# Designing a minibinder against a Chryseobacterium enoyl-CoA hydratase

The target is putative enoyl-CoA hydratase 1 from Chryseobacterium.

Target sequence: MIIIHNFNEYKSFEGQIIGTSPWYLIDQNQINLFADATLDHQWIHTDKQRSEDEGPFGSTIAHGYLTLSLIPFLWKQIANVRNVKMEINYGIENFKFGQAVPVNSEVRLQATVRSVNDLKGTIKVIIEARLLIRNQVKPAYIGDVIFLYQFL

Starting binder sequence: SLQDKIEDLQEEAMEKLQKLVKKGKITEKELIKIFEKIMKEVVAKAIELAKKAGQKLIDVVVDFVKDDLNDILEDLLEEIKKQNQ

Backbone model:
Amino acid sequence: MIIIHNFNEYKSFEGQIIGTSPWYLIDQNQINLFADATLDHQWIHTDKQRSEDEGPFGSTIAHGYLTLSLIPFLWKQIANVRNVKMEINYGIENFKFGQAVPVNSEVRLQATVRSVNDLKGTIKVIIEARLLIRNQVKPAYIGDVIFLYQFL
Amino acid sequence: SLQDKIEDLQEEAMEKLQKLVKKGKITEKELIKIFEKIMKEVVAKAIELAKKAGQKLIDVVVDFVKDDLNDILEDLLEEIKKQNQ
């Protein structure tokens, strides 16, 4: 875990791979909770029997948006940004889903700092996020996430 | 990108190790010995790639590569145990 105390420290990591999160298990219970929360009950996510019998993956799969939604949690396992008055999940850019994530897969986030800019006291940070799947070569996704910060 | 080159390096190493286990003629001790050689080679290449790319946090790259390869070894050792039962 990297500790970042201020803008100048954050800026010093521009262009750097700064870490990876621990492995995180995505189970069917979490997938079902996400389906309920988002009203997305497509059978490939929630119907075990049909997914095994008819689906292209041999199991249910996590929603792509569930795997995306894990980024704030996984990111905090890589970087501890201190002295923060405000932190906002501002945006997503250049993002494409790739490899499907079967139920009971383990995933981890690899993070690279693309840019850190001070916009008149609001710090805009762009992180490249690669979500890796244990024992698979291809990532679940690659894309950029944007965090906004104000330091104390 | 450095990240893409590291992924390719890890993929190559994983495929080599998987082929050894798939043949079903390797012991755990033999796999660990070959793994140690592969680990040294992959880490050295990853450091070289990182330096060429301007990566300053070399330990972050080394730690990630080592963790990934150790996870692969752990899974392959479990597979050998199943083959011997």

All structures and binding outcomes described here are predicted by computation, not measured in a laboratory.

## Helix 3 and the loop before it

Q: Round 1 puts D67P into helix 3 of the starting binder, the first reference. What happens?

A: The variant ranks worse and is dropped. Binder D67 only grazes target R108, and proline keeps no steady contact. Binder D68 gains a salt bridge to R108, but binder E74 and D75 lose theirs to target R134. Proline may distort the helix and displace these later residues.

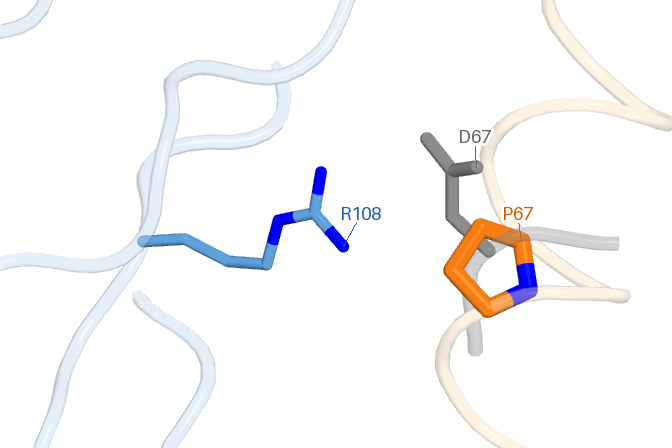
D67P beside target R108, with the old side chain gray, the new one orange and target residues blue. The close-ups each come from a single predicted structure, whose polar contacts are dashed; some don't hold up in repeat predictions, and the text doesn't count them.

Q: How does Q55D/K56Q, in the binder's loop, fare in round 2?

A: It ranks far worse. In the reference, both positions rest against target Q16 and form hydrogen bonds with the Q16–I17 stretch. The variant cannot be placed reliably on the target, which suggests that the loop helps position the binder, though neither substitution can be blamed alone.

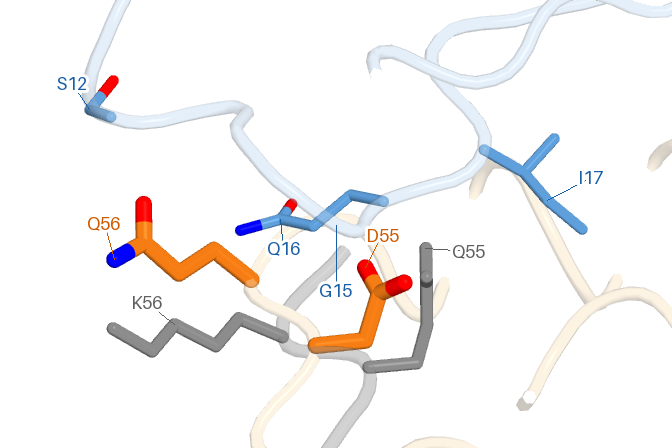
Q55D/K56Q with target S12, G15, Q16 and I17.

## The contact faces of helices 1 and 3

Q: Round 3 pairs substitutions in helices 1 and 3, E7M/D75T. What is the result?

A: The pair is predicted to be beneficial and enters the reference. Binder position 7 trades a salt bridge with target R130 for light contact with R130, V137 and P139. Binder T75 keeps a hydrogen bond to target N135, while positions 74 and 75 lose their salt bridges to target R134. Methionine may suit the nonpolar valine and proline, but the contacts do not clearly explain the gain.

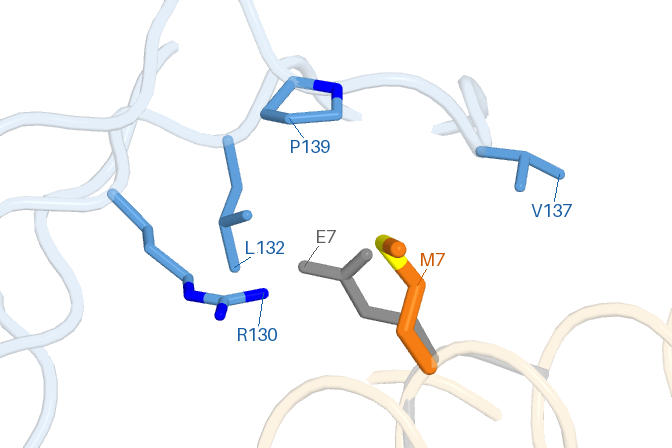
E7M near target R130, L132, V137 and P139.

Q: What does I34V/K45E/F64S/D67E do in round 4?

A: It underperforms in silico, so the reference stands. Binder F64 lies against target T20, Q110 and L132, whereas serine only brushes the first two. Binder E67 gains a salt bridge to target R108, and positions 34 and 45, in helix 2, make no lasting contact. Lost packing at position 64 is a plausible cause, although it is not isolated.

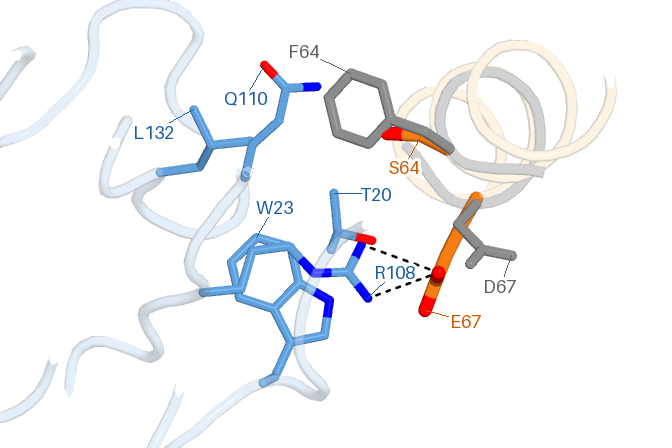
F64S/D67E with target T20, W23, R108, Q110 and L132.

Q: How does round 5, Q3P/K19A/E48K, compare?

A: This variant ranks better and becomes the reference. Binder P3 keeps the packing against target I17 and R130 but gives up glutamine's hydrogen bonds to target T112 and E128. Binder positions 19 and 48 stay off the interface. Proline is often tolerated in a helix's first turn, but the contacts reveal no reason for the improvement.

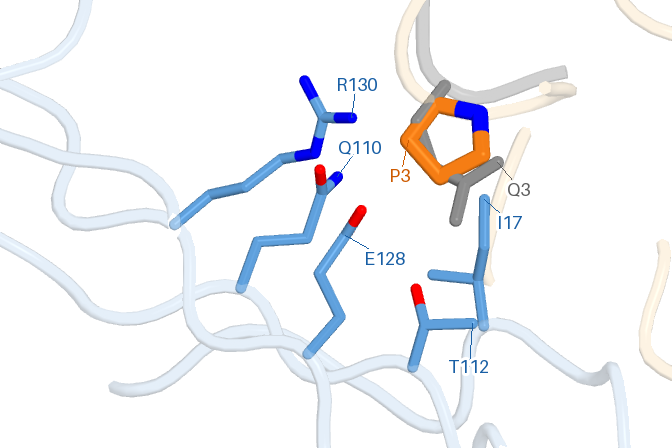
Q3P among target I17, Q110, T112, E128 and R130.

Q: Round 6 makes L2R at the start of helix 1. What follows?

A: The substitution is predicted to be strongly deleterious. Binder L2 sits against target I17, and with arginine no dependable binding arrangement emerges. A long, charged side chain is probably a poor partner for that hydrophobic isoleucine, and L2 stays.

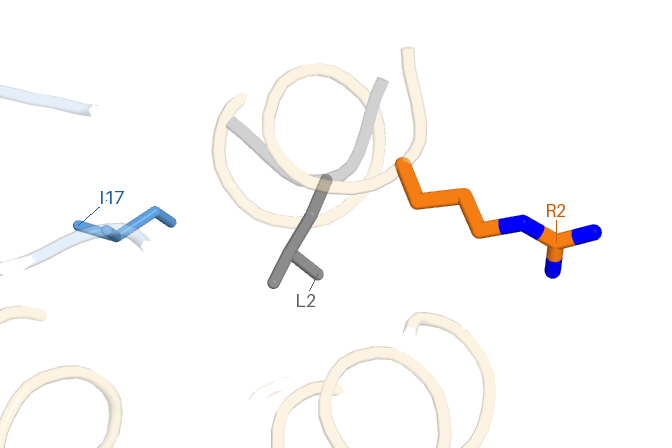
L2R next to target I17.

Q: What comes of V60L/D68T, both in helix 3, in round 7?

A: The pair is predicted to be neutral and is not kept. Binder V60 contacts target I17 and I18, while L60 contacts only I18. Position 68 skims target R108 either way. Binder Q10 gains packing against target V137, but hydrogen bonds to target Q16 and W23 disappear, so gains and losses may cancel.

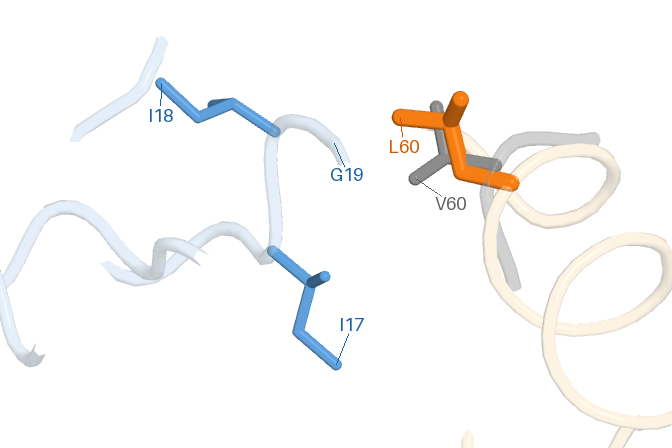
V60L with target I17, I18 and G19.

Q: Round 8 combines that pair with two helix 1 substitutions, giving M14V/Q18K/V60L/D68T. How does it do?

A: It outperforms the reference in silico, and all four substitutions carry forward. Binder V14 retains contact with target V137, binder K18 has no steady partner, and binder L60 covers target I18 and G19. Binder Q10, D71 and I72 gain packing against target V137, R134 and N135, respectively, although the loop loses some contacts. Comparison with round 7 points to M14V/Q18K, at least in this combination, without separating the two.

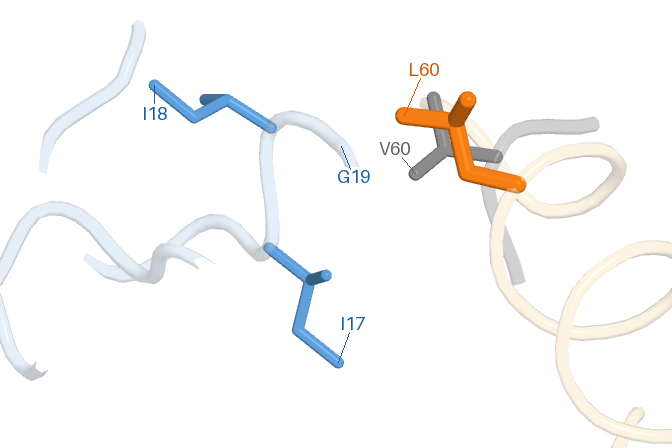
V60L, as modelled in round 8, beside target I17, I18 and G19.

Q: What is the effect of D4V/E11N, on helix 1, in round 9?

A: The design ranks far worse and is set aside. Binder D4 and E11 form salt bridges with target R130 and K138, respectively. Valine scarcely reaches R130, and asparagine keeps only the packing against target V137. Removing both acids from these basic partners probably explains the drop, though their separate shares are unknown.

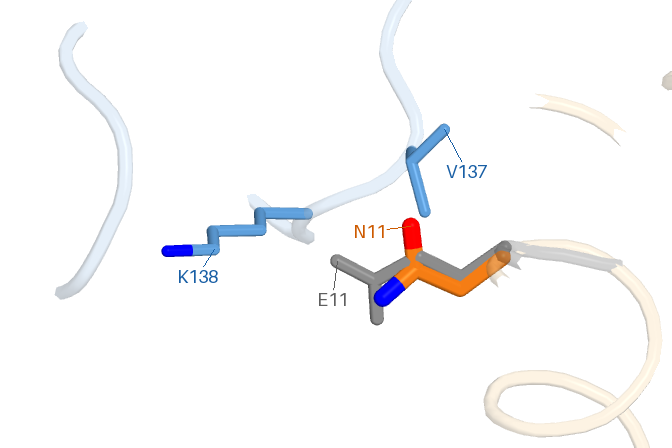
E11N with target V137 and K138.

Q: Round 10 tries D67W alone in helix 3. Where does it rank?

A: It ranks far worse. In the current reference, binder D67 forms a salt bridge with target R108. Tryptophan makes only glancing contact there, and binder F64 also loses its packing against R108. Aromatic bulk appears to be no replacement for the negative charge.

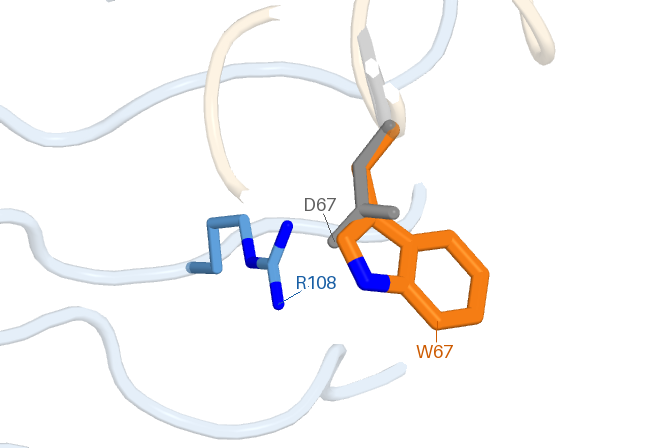
D67W beside target R108.

## Around the target's strands

Q: In round 11, D4W/Q55F/K56Y places aromatic residues in helix 1 and the loop. What is predicted?

A: The set is predicted to be strongly deleterious. In the reference, binder D4 pairs with target R130, while binder Q55 and K56 hydrogen-bond to the target backbone at I17 and S12. No trustworthy complex emerges for the variant. Losing these polar interactions could be responsible, as could crowding by the rings.

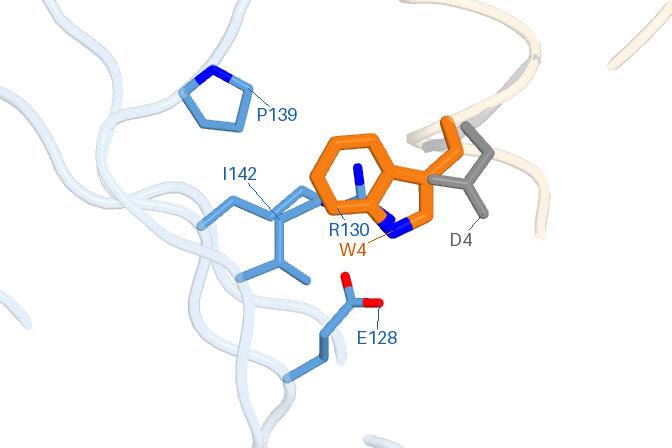
D4W, with the variant laid onto the earlier design's pose, near target E128, R130, P139 and I142.

Q: How does the binder respond to L60A/D67L, in helix 3, in round 12?

A: It underperforms by a wide margin in silico. Binder A60 contacts target I17 and I18 instead of I18 and G19, and binder L67 cannot form the salt bridge to target R108. The lost charge echoes round 10, but the smaller side chain at position 60 may also cost something. Neither substitution is kept.

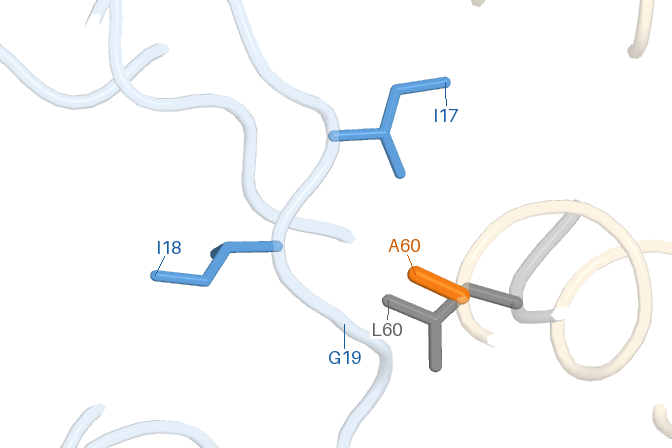
L60A against target I17, I18 and G19.

Q: Round 13 makes a single substitution in helix 3, F64L. What happens?

A: The variant ranks better and takes over as the reference. Phenylalanine contacts target R108, Q110 and L132, whereas leucine settles against T20 and Q110. Binder L60 also gains contact with target I17. Leucine may let the helix sit more snugly while preserving nonpolar packing that the serine of round 4 cannot supply.

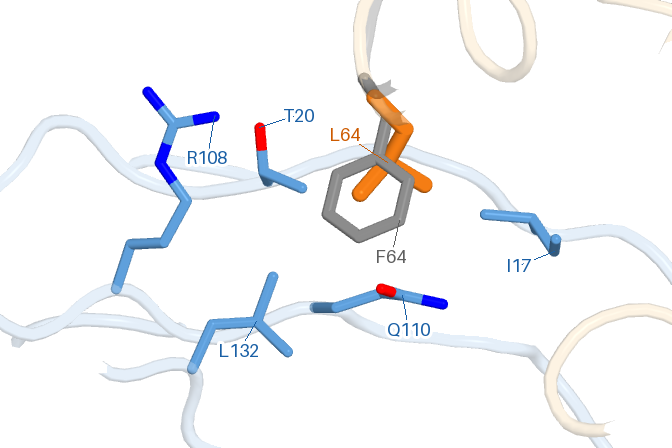
F64L with target I17, T20, R108, Q110 and L132.

Q: What about A46V/L49A/I80V, in helices 2 and 3, in round 14?

A: These are predicted to be neutral, leaving the reference unchanged. None of the three positions touches the target consistently, before or after, which may be why they matter little. Binder V61 gains contact with target I17, to no evident advantage.

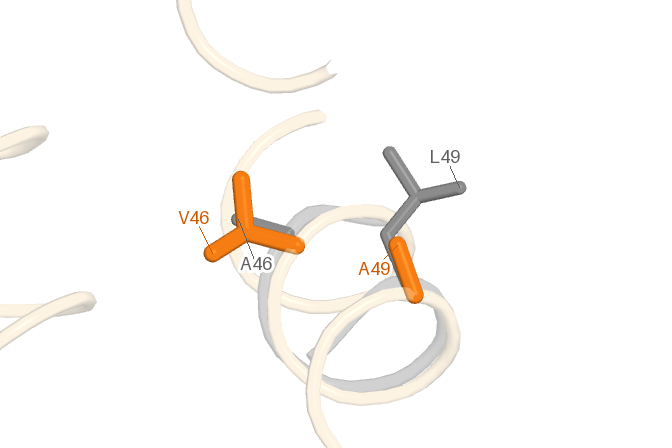
A46V/L49A, with no target residue close enough to be drawn.

## Across the helices and the loop

Q: Round 15 spreads P3M/K56R/L64E/D67E over helix 1, the loop and helix 3. How does it fare?

A: It ranks far worse and is discarded. Binder M3 adds contact with target Q110, binder R56 keeps lysine's interactions, and binder E64 and E67 both form salt bridges to target R108. However, position 64 stops packing against target T20 and Q110, and binder L60 loses target I17. The extra salt bridge may be poor compensation for that packing, though no single substitution is isolated.

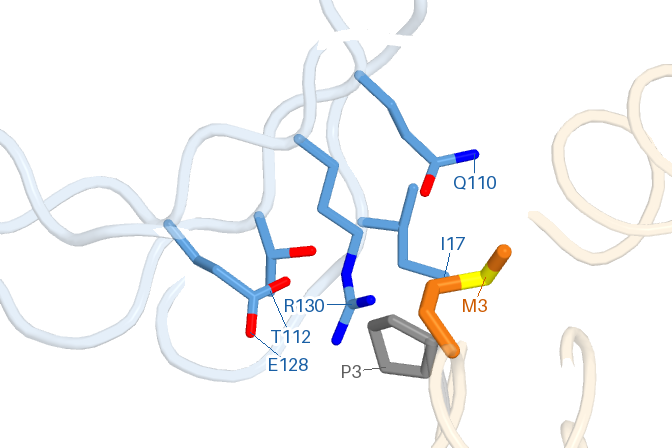
P3M among target I17, Q110, T112, E128 and R130.

Q: What does round 16 show for M7V/D67W, in helices 1 and 3?

A: The pair heavily underperforms in silico. Binder M7 rests on target P139, while the shorter valine only brushes target R130 and V137. Tryptophan again removes the salt bridge to target R108. Given round 10, D67W could account for the drop, so the effect of M7V remains uncertain.

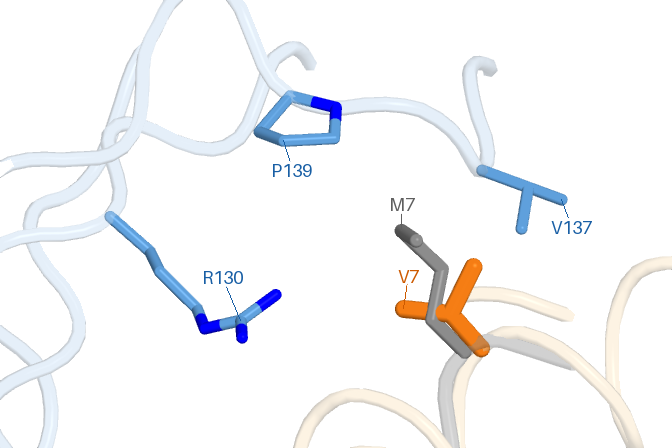
M7V near target R130, V137 and P139.

Q: Round 17 alters the loop with Q55W/L57D. What is the outcome?

A: A strongly deleterious effect is predicted. Binder W55 lies against target Q16 and I17 but lacks glutamine's hydrogen bond to the I17 backbone. Position 57 only grazes Q16 in either form. Binder L2 loses target I17, and binder L60 loses target I18 and G19, suggesting that changes in the loop can unsettle both contacting helices.

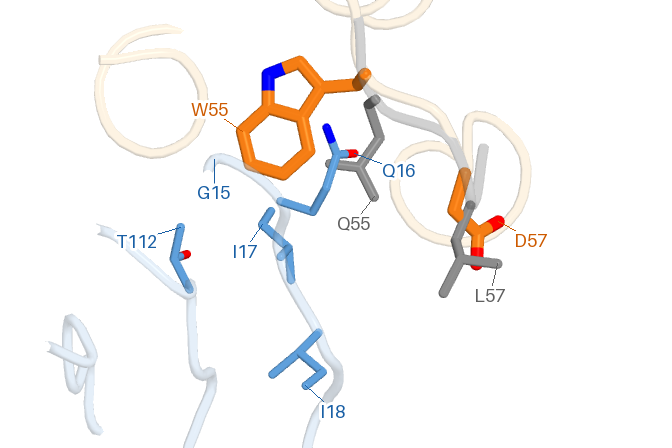
Q55W/L57D with target G15, Q16, I17, I18 and T112.

Q: How does D67E, on its own in helix 3, perform in round 18?

A: It ranks about the same, so D67 stays. Glutamate preserves the salt bridge to target R108 and adds a hydrogen bond to target W23. Set beside the proline, tryptophan and leucine variants, this suggests that negative charge matters more here than the length of the acid.

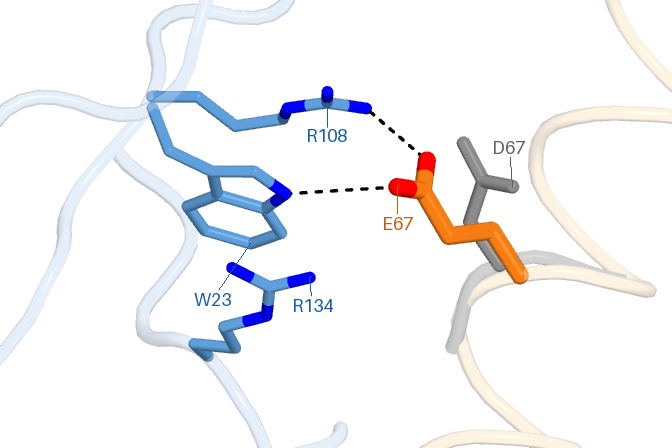
D67E with target W23, R108 and R134.

## The whole interface

The best design is the reference from round 13, which ranks far better than the start and has a confidently predicted interface. It carries Q3P/E7M/M14V/Q18K/K19A/E48K/V60L/F64L/D68T/D75T.

Final binder sequence: SLPDKIMDLQEEAVEKLKALVKKGKITEKELIKIFEKIMKEVVAKAIKLAKKAGQKLIDLVVDLVKDTLNDILETLLEEIKKQNQ

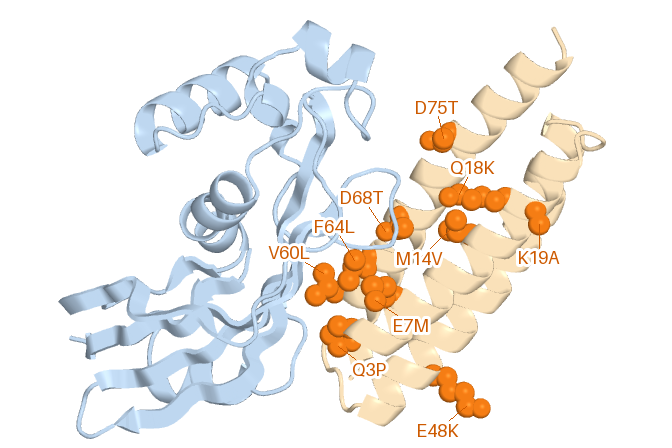
The final complex, with the target pale blue, the binder pale orange and side chains that differ from the start as orange spheres.

The predictions favor a binder that covers the target's I17–T20 stretch with moderately sized nonpolar side chains, here L2, P3, L60 and L64. The clearest evidence is at position 64, where leucine beats phenylalanine and variants containing serine or glutamate rank worse. Binder M7, Q10 and V14 cover a second patch at target V137 and P139, while binder D71 and I72 meet the target's R134–N135 loop.

They also favor acids facing the target's basic residues: binder D4 opposite R130, E11 opposite K138, and aspartate or glutamate at position 67 opposite R108. Of these, only position 67 is tested alone. In the binder's loop, they favor keeping Q55 and K56, which join G54 in hydrogen bonding to target S12, Q16 and I17.

The changes to avoid, on these predictions, are arginine at binder position 2, an uncharged residue at 67, removal of both acids at 4 and 11, and combinations that put acidic or aromatic residues into positions 55–57.